# A Helical Minibinder Against Archaeal Ribosomal Protein uS3

The starting design was an 85-residue helical minibinder set against archaeal uS3, a protein of the small ribosomal subunit.

Target sequence: MSSIKNILKTKIKKGEIYEYLAEKLKGAGFGGVDIFFTPMGTRVTIYAMRPGRVIGSRGRTIKEITEELEKRFGVENPNVTVAEIEVPELNPHVMAHRIAQALQRGVRHRRVAFWALRRIMDAGARGVEIEISGKLTSARHRTEKFSAGIMPKSGDLALKYVKVGKASVLLKSGVFGVKVKIYPPDAPMPEEVSIKSSEETAQESKAAEGTGSGEGSEGA

Starting sequence: DFLDFLLIPEEPLSEDENKMLDVYFYRAMIRIFLARGEKDEEKKKKYEEVLEKAEEIIEKYQNGDTETFDEDVEELNKLIDEAFQ

Modelled complex:
Amino acid sequence: MSSIKNILKTKIKKGEIYEYLAEKLKGAGFGGVDIFFTPMGTRVTIYAMRPGRVIGSRGRTIKEITEELEKRFGVENPNVTVAEIEVPELNPHVMAHRIAQALQRGVRHRRVAFWALRRIMDAGARGVEIEISGKLTSARHRTEKFSAGIMPKSGDLALKYVKVGKASVLLKSGVFGVKVKIYPPDAPMPEEVSIKSSEETAQESKAAEGTGSGEGSEGA
Amino acid sequence: DFLDFLLIPEEPLSEDENKMLDVYFYRAMIRIFLARGEKDEEKKKKYEEVLEKAEEIIEKYQNGDTETFDEDVEELNKLIDEAFQ
Repeated sequence: MSSIKNILKTKIKKGEIYEYLAEKLKGAGFGGVDIFFTPMGTRVTIYAMRPGRVIGSRGRTIKEITEELEKRFGVENPNVTVAEIEVPELNPHVMAHRIAQALQRGVRHRRVAFWALRRIMDAGARGVEIEISGKLTSARHRTEKFSAGIMPKSGDLALKYVKVGKASVLLKSGVFGVKVKIYPPDAPMPEEVSIKSSEETAQESKAAEGTGSGEGSEGA
Repeated sequence: DFLDFLLIPEEPLSEDENKMLDVYFYRAMIRIFLARGEKDEEKKKKYEEVLEKAEEIIEKYQNGDTETFDEDVEELNKLIDEAFQ
């Protein structure tokens, strides 16, 4: 009960902050804001095509935004950071949220999943995995997984490079969960190394006199 | 984009028309994944099975041969599940 009222109050405040930032940062190519209310303060991440314009000369603009968030919108202890919008389709949190929103609008879950797979792969991801859980087509709870490309399942590659995003949505039939995993375009390709040459990949490592130097994965 | 159109159906479509939009969506999608190239021969074969089934359904529907339409669509969905899991 009280958590629902807090969620609504939070969504309203986020909407007001969004409108303020959209107008103020029009010239920076404003593309959204993430606001995380925590007991220690509020983390505000502004997404913009030209992040330098969000910061402004000598940090003037971002300082002004921080003050306005605190004074006008009552944001406690705001910590404002700026992130460049590179490719939203490669952000698993953005894509998980988009899938959840489409599900909330009644779009068929398989259409949404394949739409997201295509968008993410077209953006250059080396692999993607989308998992949707809930009462998808019947009263029976199901979990469906949709994947394409390459996805390391465990090990250092998965821990270092796989980006995970989650979202949930409450529908009339129950709660639906969305998980998106993205293996980004700049991550190493294990199979590509073997295509180039198994010996040549070993050569890069083997040049370390056979002591198994941890040449690091930046050779990827 | 045709795929974006299929995401949000705008008109009240019959159930069969919605299923046919799904079939067209899957054909377009699988063609994209085949064109990207697939190194795993088993997965590539599954993509090709999806494409073949989707094209079969489209041809039958265009010719008015809808006797097995629901069964064909269900089989296509199963092939999709196998190919993308």

All structures and binding outcomes described here were computed, not measured.

The binder lay along an arginine-rich target helix. Its first helix and the following loop covered the target's Trp115, its second helix ran from Arg108 past Phe114 to Met121, and its fourth reached the strand containing Ser147. Throughout, residues numbered above 100 belong to the target and the rest to the binder. Each design was compared with the parent sequence, the best obtained up to that point.

## D22Y

Asp22, in the binder's second helix, formed salt bridges with the target's Arg108 and Arg111. Swapping it for tyrosine was predicted to impair binding severely. The design had no reliable pose, probably because a bulky, neutral ring could not replace a carboxylate between two positive charges.

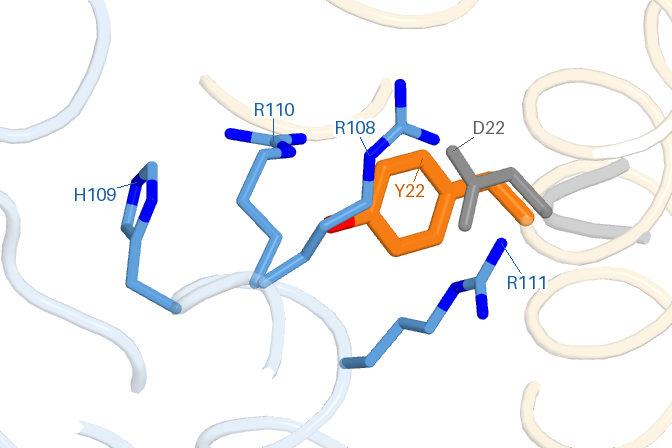
D22Y beside target residues Arg108 to Arg111, with the old side chain gray, the new one orange and the target blue. The close-ups each come from a single predicted structure, whose polar contacts are dashed; some don't hold up in repeat predictions, and the text doesn't count them.

## F84D

Phe84, in the fourth helix, rested against Phe114 and Leu117, while its backbone hydrogen-bonded to Ser147. The aspartate design ranked far worse, and its placement was uncertain. A charge was probably a poor substitute for a ring on this hydrophobic patch.

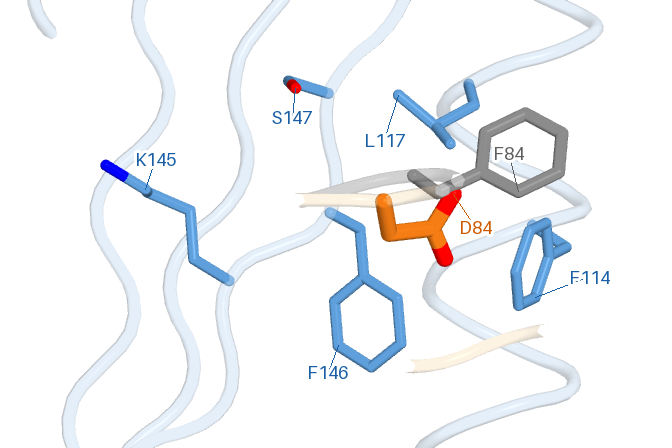
F84D with target residues Phe114, Leu117 and Ser147.

## F33L

Phe33 of the second helix touched the target's Leu117, Met121 and Ala148. With leucine there, the design ranked worse. No dependable pose emerged, but the shorter, branched side chain may have fitted this surface less well.

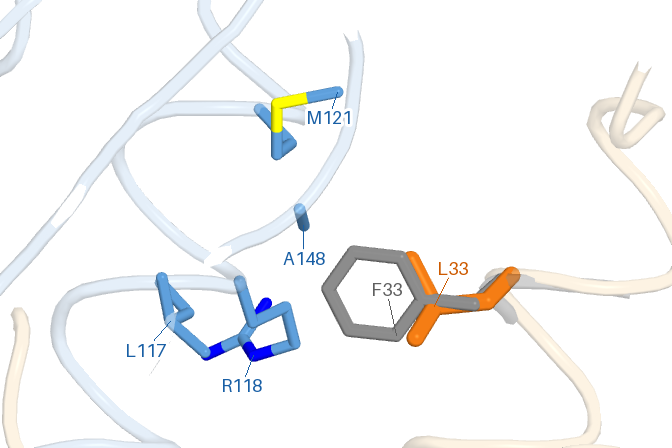
F33L with target residues Leu117, Met121 and Ala148.

## K19R + M29L

Both swaps fell in the second helix, where Lys19 grazed Arg108 and Met29 lay against Phe114 and Arg118. The pair was predicted to improve binding and became the parent sequence. Arg19 and Leu29 kept the same partners, while Asn18 gained contact with Arg108 and Asn77 let go of Arg110. Leucine may have offered similar packing with less flexibility, although neither swap was tested alone.

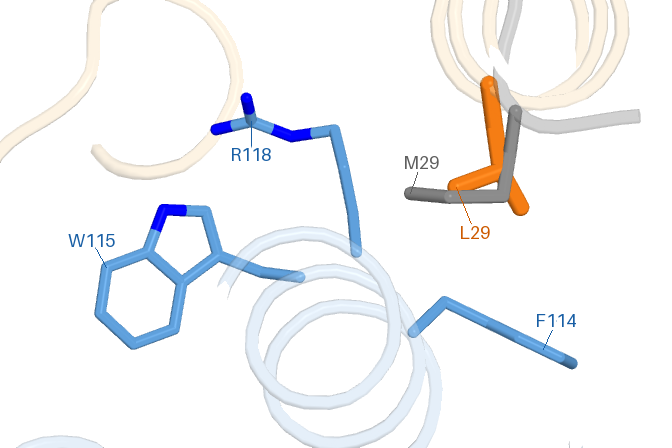
M29L with target residues Phe114, Trp115 and Arg118.

## L7F

Leu7, in the loop after the first helix, nestled among Val107, Arg111 and Trp115. Phenylalanine ranked far worse and left the pose in doubt. The recess probably suited a compact aliphatic group better than a broad, rigid ring.

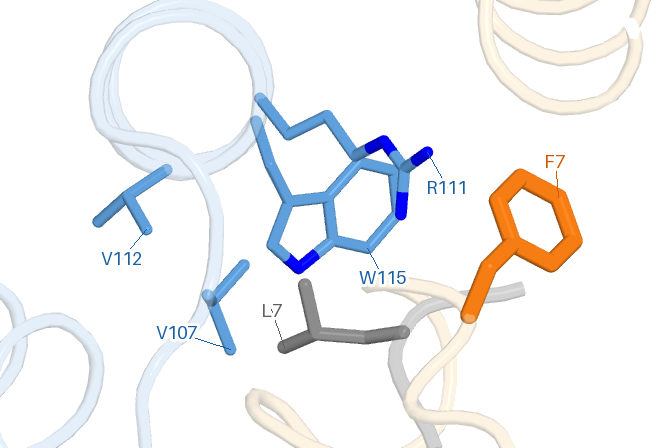
L7F with target residues Val107, Arg111, Val112 and Trp115.

## F84G

In the parent sequence, Phe84 touched Phe114 and made backbone hydrogen bonds with Ser147. A large loss of binding was predicted for glycine, and no trustworthy pose was found. Since glycine introduced no charge, the result suggested that the ring itself mattered, though added flexibility could also have loosened the helix end.

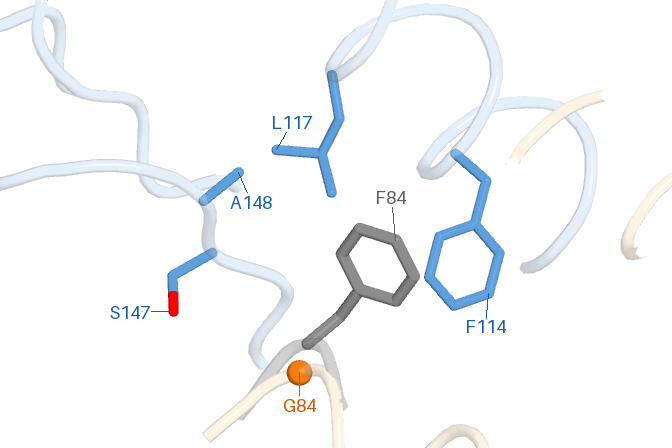
F84G with target residues Phe114, Leu117 and Ser147.

## F2Y + L21Q

Phe2, in the first helix, had no lasting contact with the target, and Leu21, in the second, leaned on Arg111. The design ranked about level with the parent sequence, which was retained. Tyr2 stayed clear of the target and Gln21 still met Arg111, suggesting that both positions tolerated some polarity.

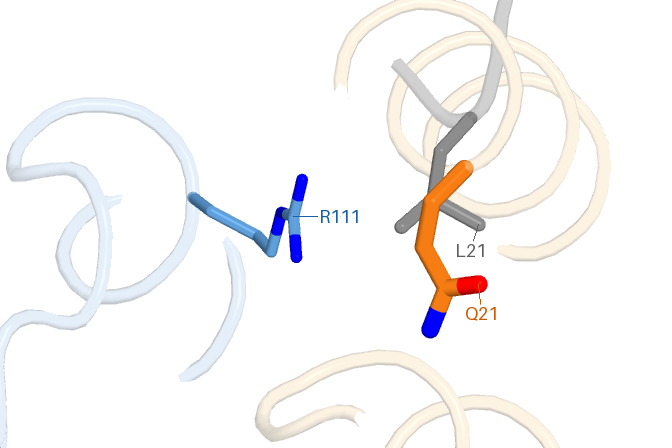
L21Q with target residue Arg111.

## Y26F

Tyr26 of the second helix hydrogen-bonded to Arg110 and lay against Phe114. Removing its hydroxyl was predicted to improve binding, and the swap was carried forward. Phe26 kept the Phe114 contact. Elsewhere, Leu7 gained a backbone hydrogen bond to Arg111 and Ile8 reached Val107, while the binder's C-terminus lost some bonds to Ser147. The hydroxyl appeared dispensable in this setting, and the gain may have come from these small adjustments.

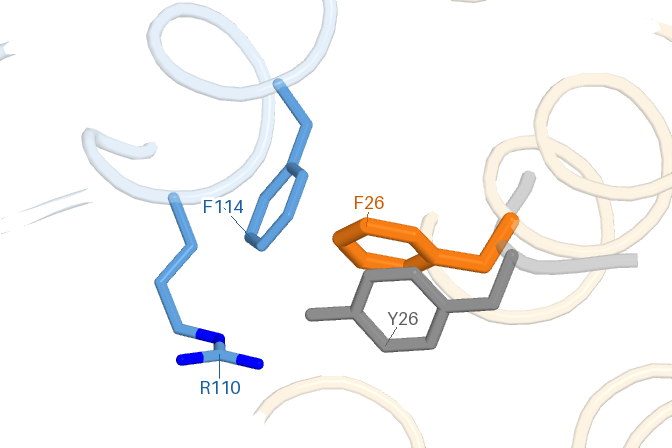
Y26F with target residues Arg110 and Phe114.

## F25L

Phe25 sat midway along the second helix, against Arg111, Phe114 and Trp115. Leucine ranked far worse, with no well-defined pose. In this parent sequence, the smaller side chain may have left the space between the target's aromatic rings underfilled.

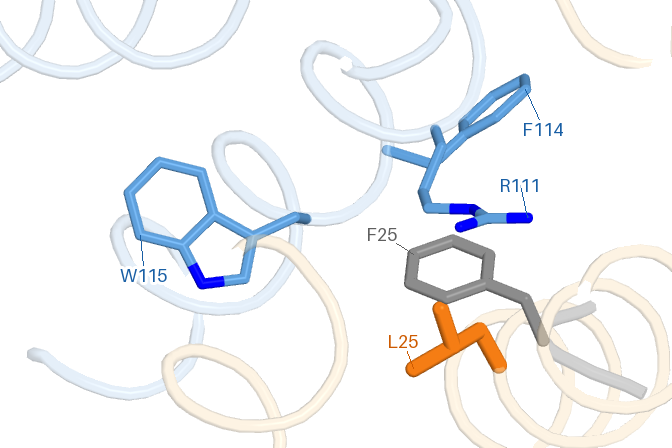
F25L with target residues Arg111, Phe114 and Trp115.

## I32F

Ile32, farther along the same helix, touched Arg118. Phenylalanine was predicted to impair binding. The ring reached Met121 and Asp122 as well as Arg118, but the binder's Arg36 lost its salt bridge with Asp122 and Phe33 shifted from Arg118 to Ala148. The added bulk seemed to disturb its neighbors more than it helped.

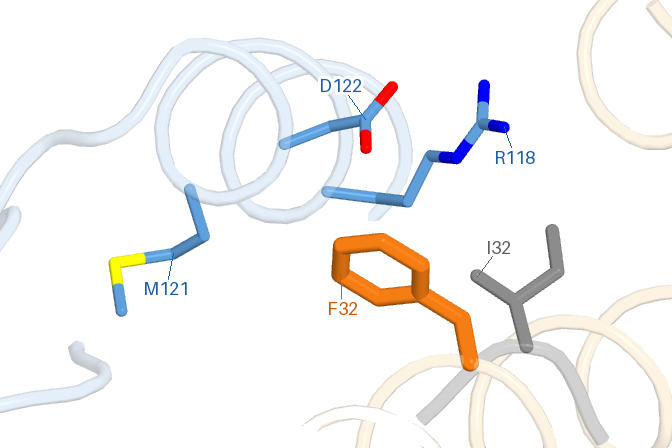
I32F with target residues Arg118, Met121 and Asp122.

## L7F + R19Y + F84L

Leu7 contacted Val107, Arg111, Val112 and Trp115, Arg19 brushed Arg108, and Phe84 met Phe114 and Ser147. Together the swaps ranked far worse. Tyr19 gained packing and a hydrogen bond with Arg108, but Phe7 only skimmed Arg111, and Leu84 kept Phe114 without the bond to Ser147. The salt bridges of Asp4 and Glu15 also disappeared. L7F was a likely contributor, given its earlier result alone.

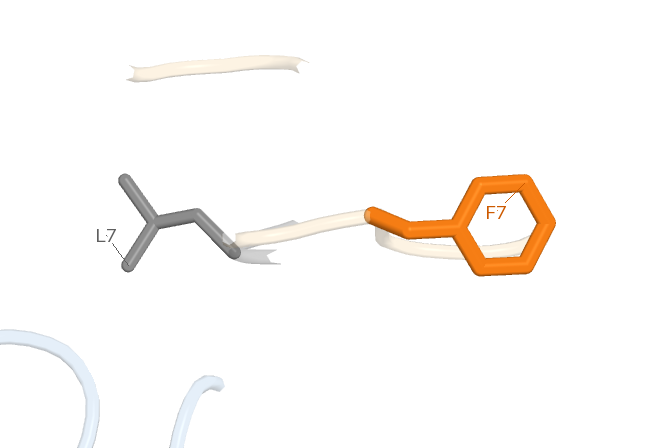
Close-up of L7F, with no target residues drawn.

## F33M

By this stage, Phe33 rested on Arg118. Methionine ranked better and entered the parent sequence. Met33 made no persistent target contact, and although Asn18 gained a hydrogen bond to the Gly106 backbone, two salt bridges were lost elsewhere. These contacts did not explain the gain. An unbranched, flexible chain may have been easier to accommodate than either phenylalanine or leucine.

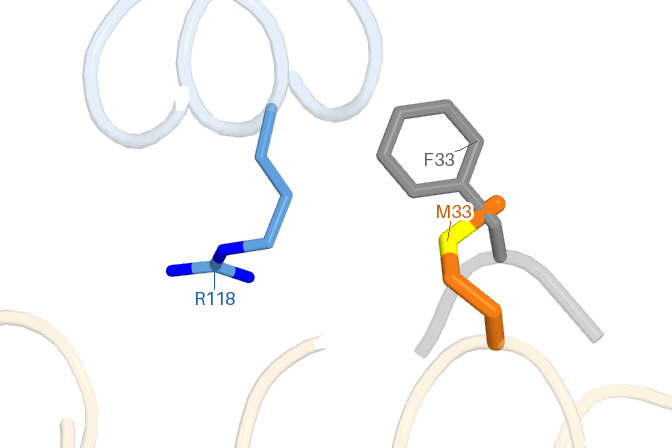
F33M with target residue Arg118.

## N18H + R19K + E49K

Asn18, in the second helix, hydrogen-bonded to Gly106 and Arg111 and touched Arg108. Arg19 lay near the like charge of Arg108, while Glu49, in the third helix, had no regular partner on the target. The combination was predicted to impair binding greatly. His18 retained only the Arg108 contact, and neither lysine engaged the target. Losing the asparagine's hydrogen bonds was a plausible cause, though E49K also made the binder less negative toward a basic site.

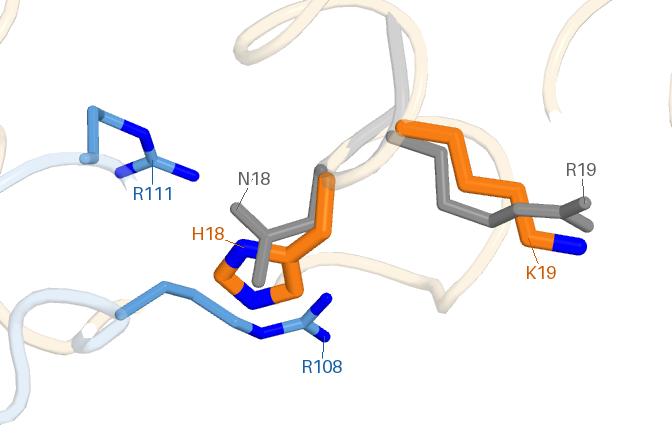
N18H and R19K with target residues Arg108 and Arg111.

## F25L + F26Y + K46L

Phe25 lay against Arg111 and Trp115, Phe26 touched Phe114, and Lys46 of the third helix made no steady target contact. This design ranked better and became the parent sequence. The binder shifted, placing Leu25 against Phe114, Trp115 and Arg118, while Tyr26 restored the hydrogen bond to Arg110. Leu46 remained out of contact, Glu10 gained a salt bridge with Arg108, and Leu29 reached Leu117.

F25L had ranked far worse alone, and this design also reversed the favorable Y26F swap. The preferred residues at these positions therefore seemed to depend on their neighbors and the pose, and no single swap could be credited.

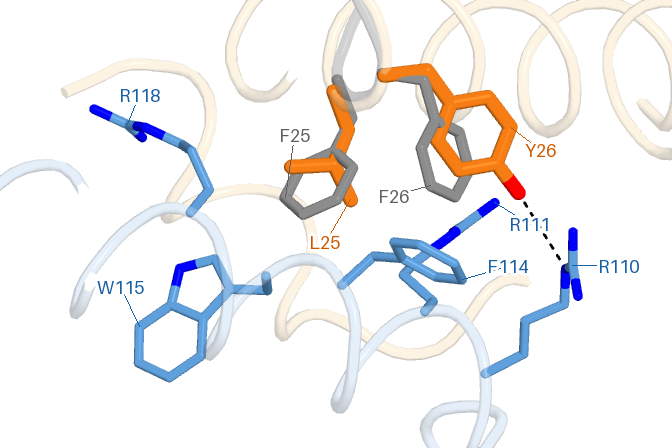
F25L and F26Y with target residues Arg110, Arg111, Phe114, Trp115 and Arg118.

## R36L

Arg36, toward the end of the second helix, lay along Met121 and hydrogen-bonded to the backbone of Arg126. Leucine was predicted to impair binding. It hardly reached Met121, and probably lacked both the length and the hydrogen-bond donors suited to this edge of the site.

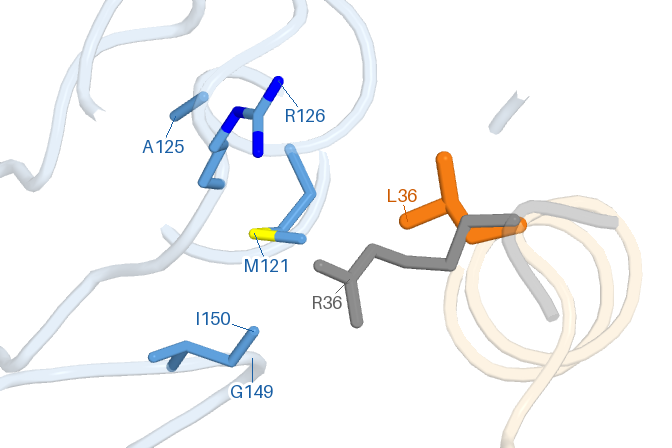
R36L with target residues Met121, Ala125 and Arg126.

## L6F + P12E + Q85W

Leu6 of the first helix touched Arg111, and the loop residue Pro12 had no consistent target contact. The terminal Gln85 hydrogen-bonded to Arg110 and Glu144 and rested on Phe146. The three swaps ranked better and were kept. Phe6 only brushed Val107 and Arg111, Glu12 stayed free, and Trp85 made a backbone hydrogen bond to Ser147. Meanwhile, Asp1 and Leu3 gained contacts with Arg119. A reseated first helix or the extra negative charge may have helped, but the effects could not be separated.

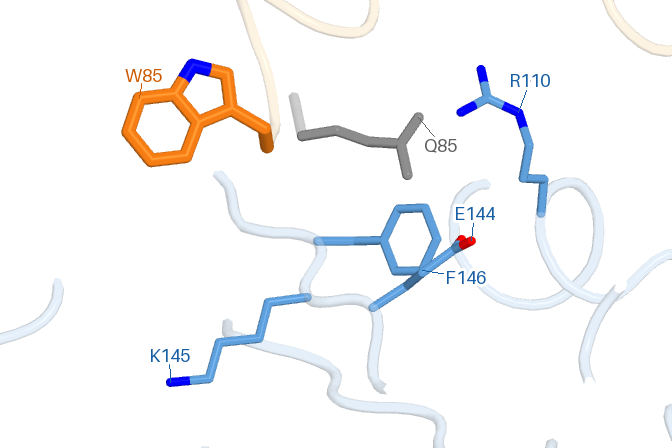
Q85W with target residues Arg110, Glu144 and Phe146.

## What the target wants from a binder

That last design was the best overall, ranking far better than the start with a confidently predicted interface. It carried L6F + P12E + K19R + F25L + M29L + F33M + K46L + Q85W.

Final sequence: DFLDFFLIPEEELSEDENRMLDVYLYRALIRIMLARGEKDEEKKKLYEEVLEKAEEIIEKYQNGDTETFDEDVEELNKLIDEAFW

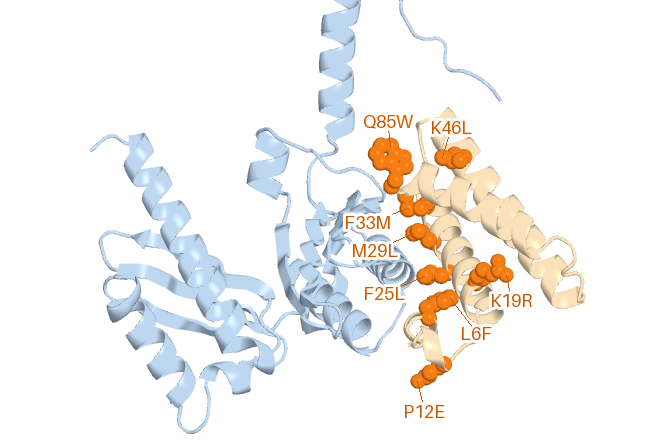
The final complex, with the target pale blue, the binder pale orange and side chains changed from the start as orange spheres.

The predictions favored a hydrophobic face over the target's Phe114 and Trp115, supplied by a compact Leu7, by Leu25 and Leu29, and by aromatic rings at binder positions 26 and 84. Leucine at 25 was favored only in combination with other swaps. Toward the target's Met121, the preferred residues were a modestly sized Ile32, a flexible Met33 and a long Arg36 able to hydrogen-bond to the target backbone.

Around this core, the favored design met arginines with acids and hydrogen-bonding groups. Asp22 bridged Arg108 and Arg111, with Asn18 alongside. Glu10 and Glu15 also paired with Arg108, Asp81 with Arg110, and Asp1 and Asp4 with Arg119, although these pairs were not tested directly.

The predictions argued against phenylalanine at 7 or 32, leucine at 33 or 36, and giving up the charge at 22, the ring at 84 or, less certainly, the amide at 18.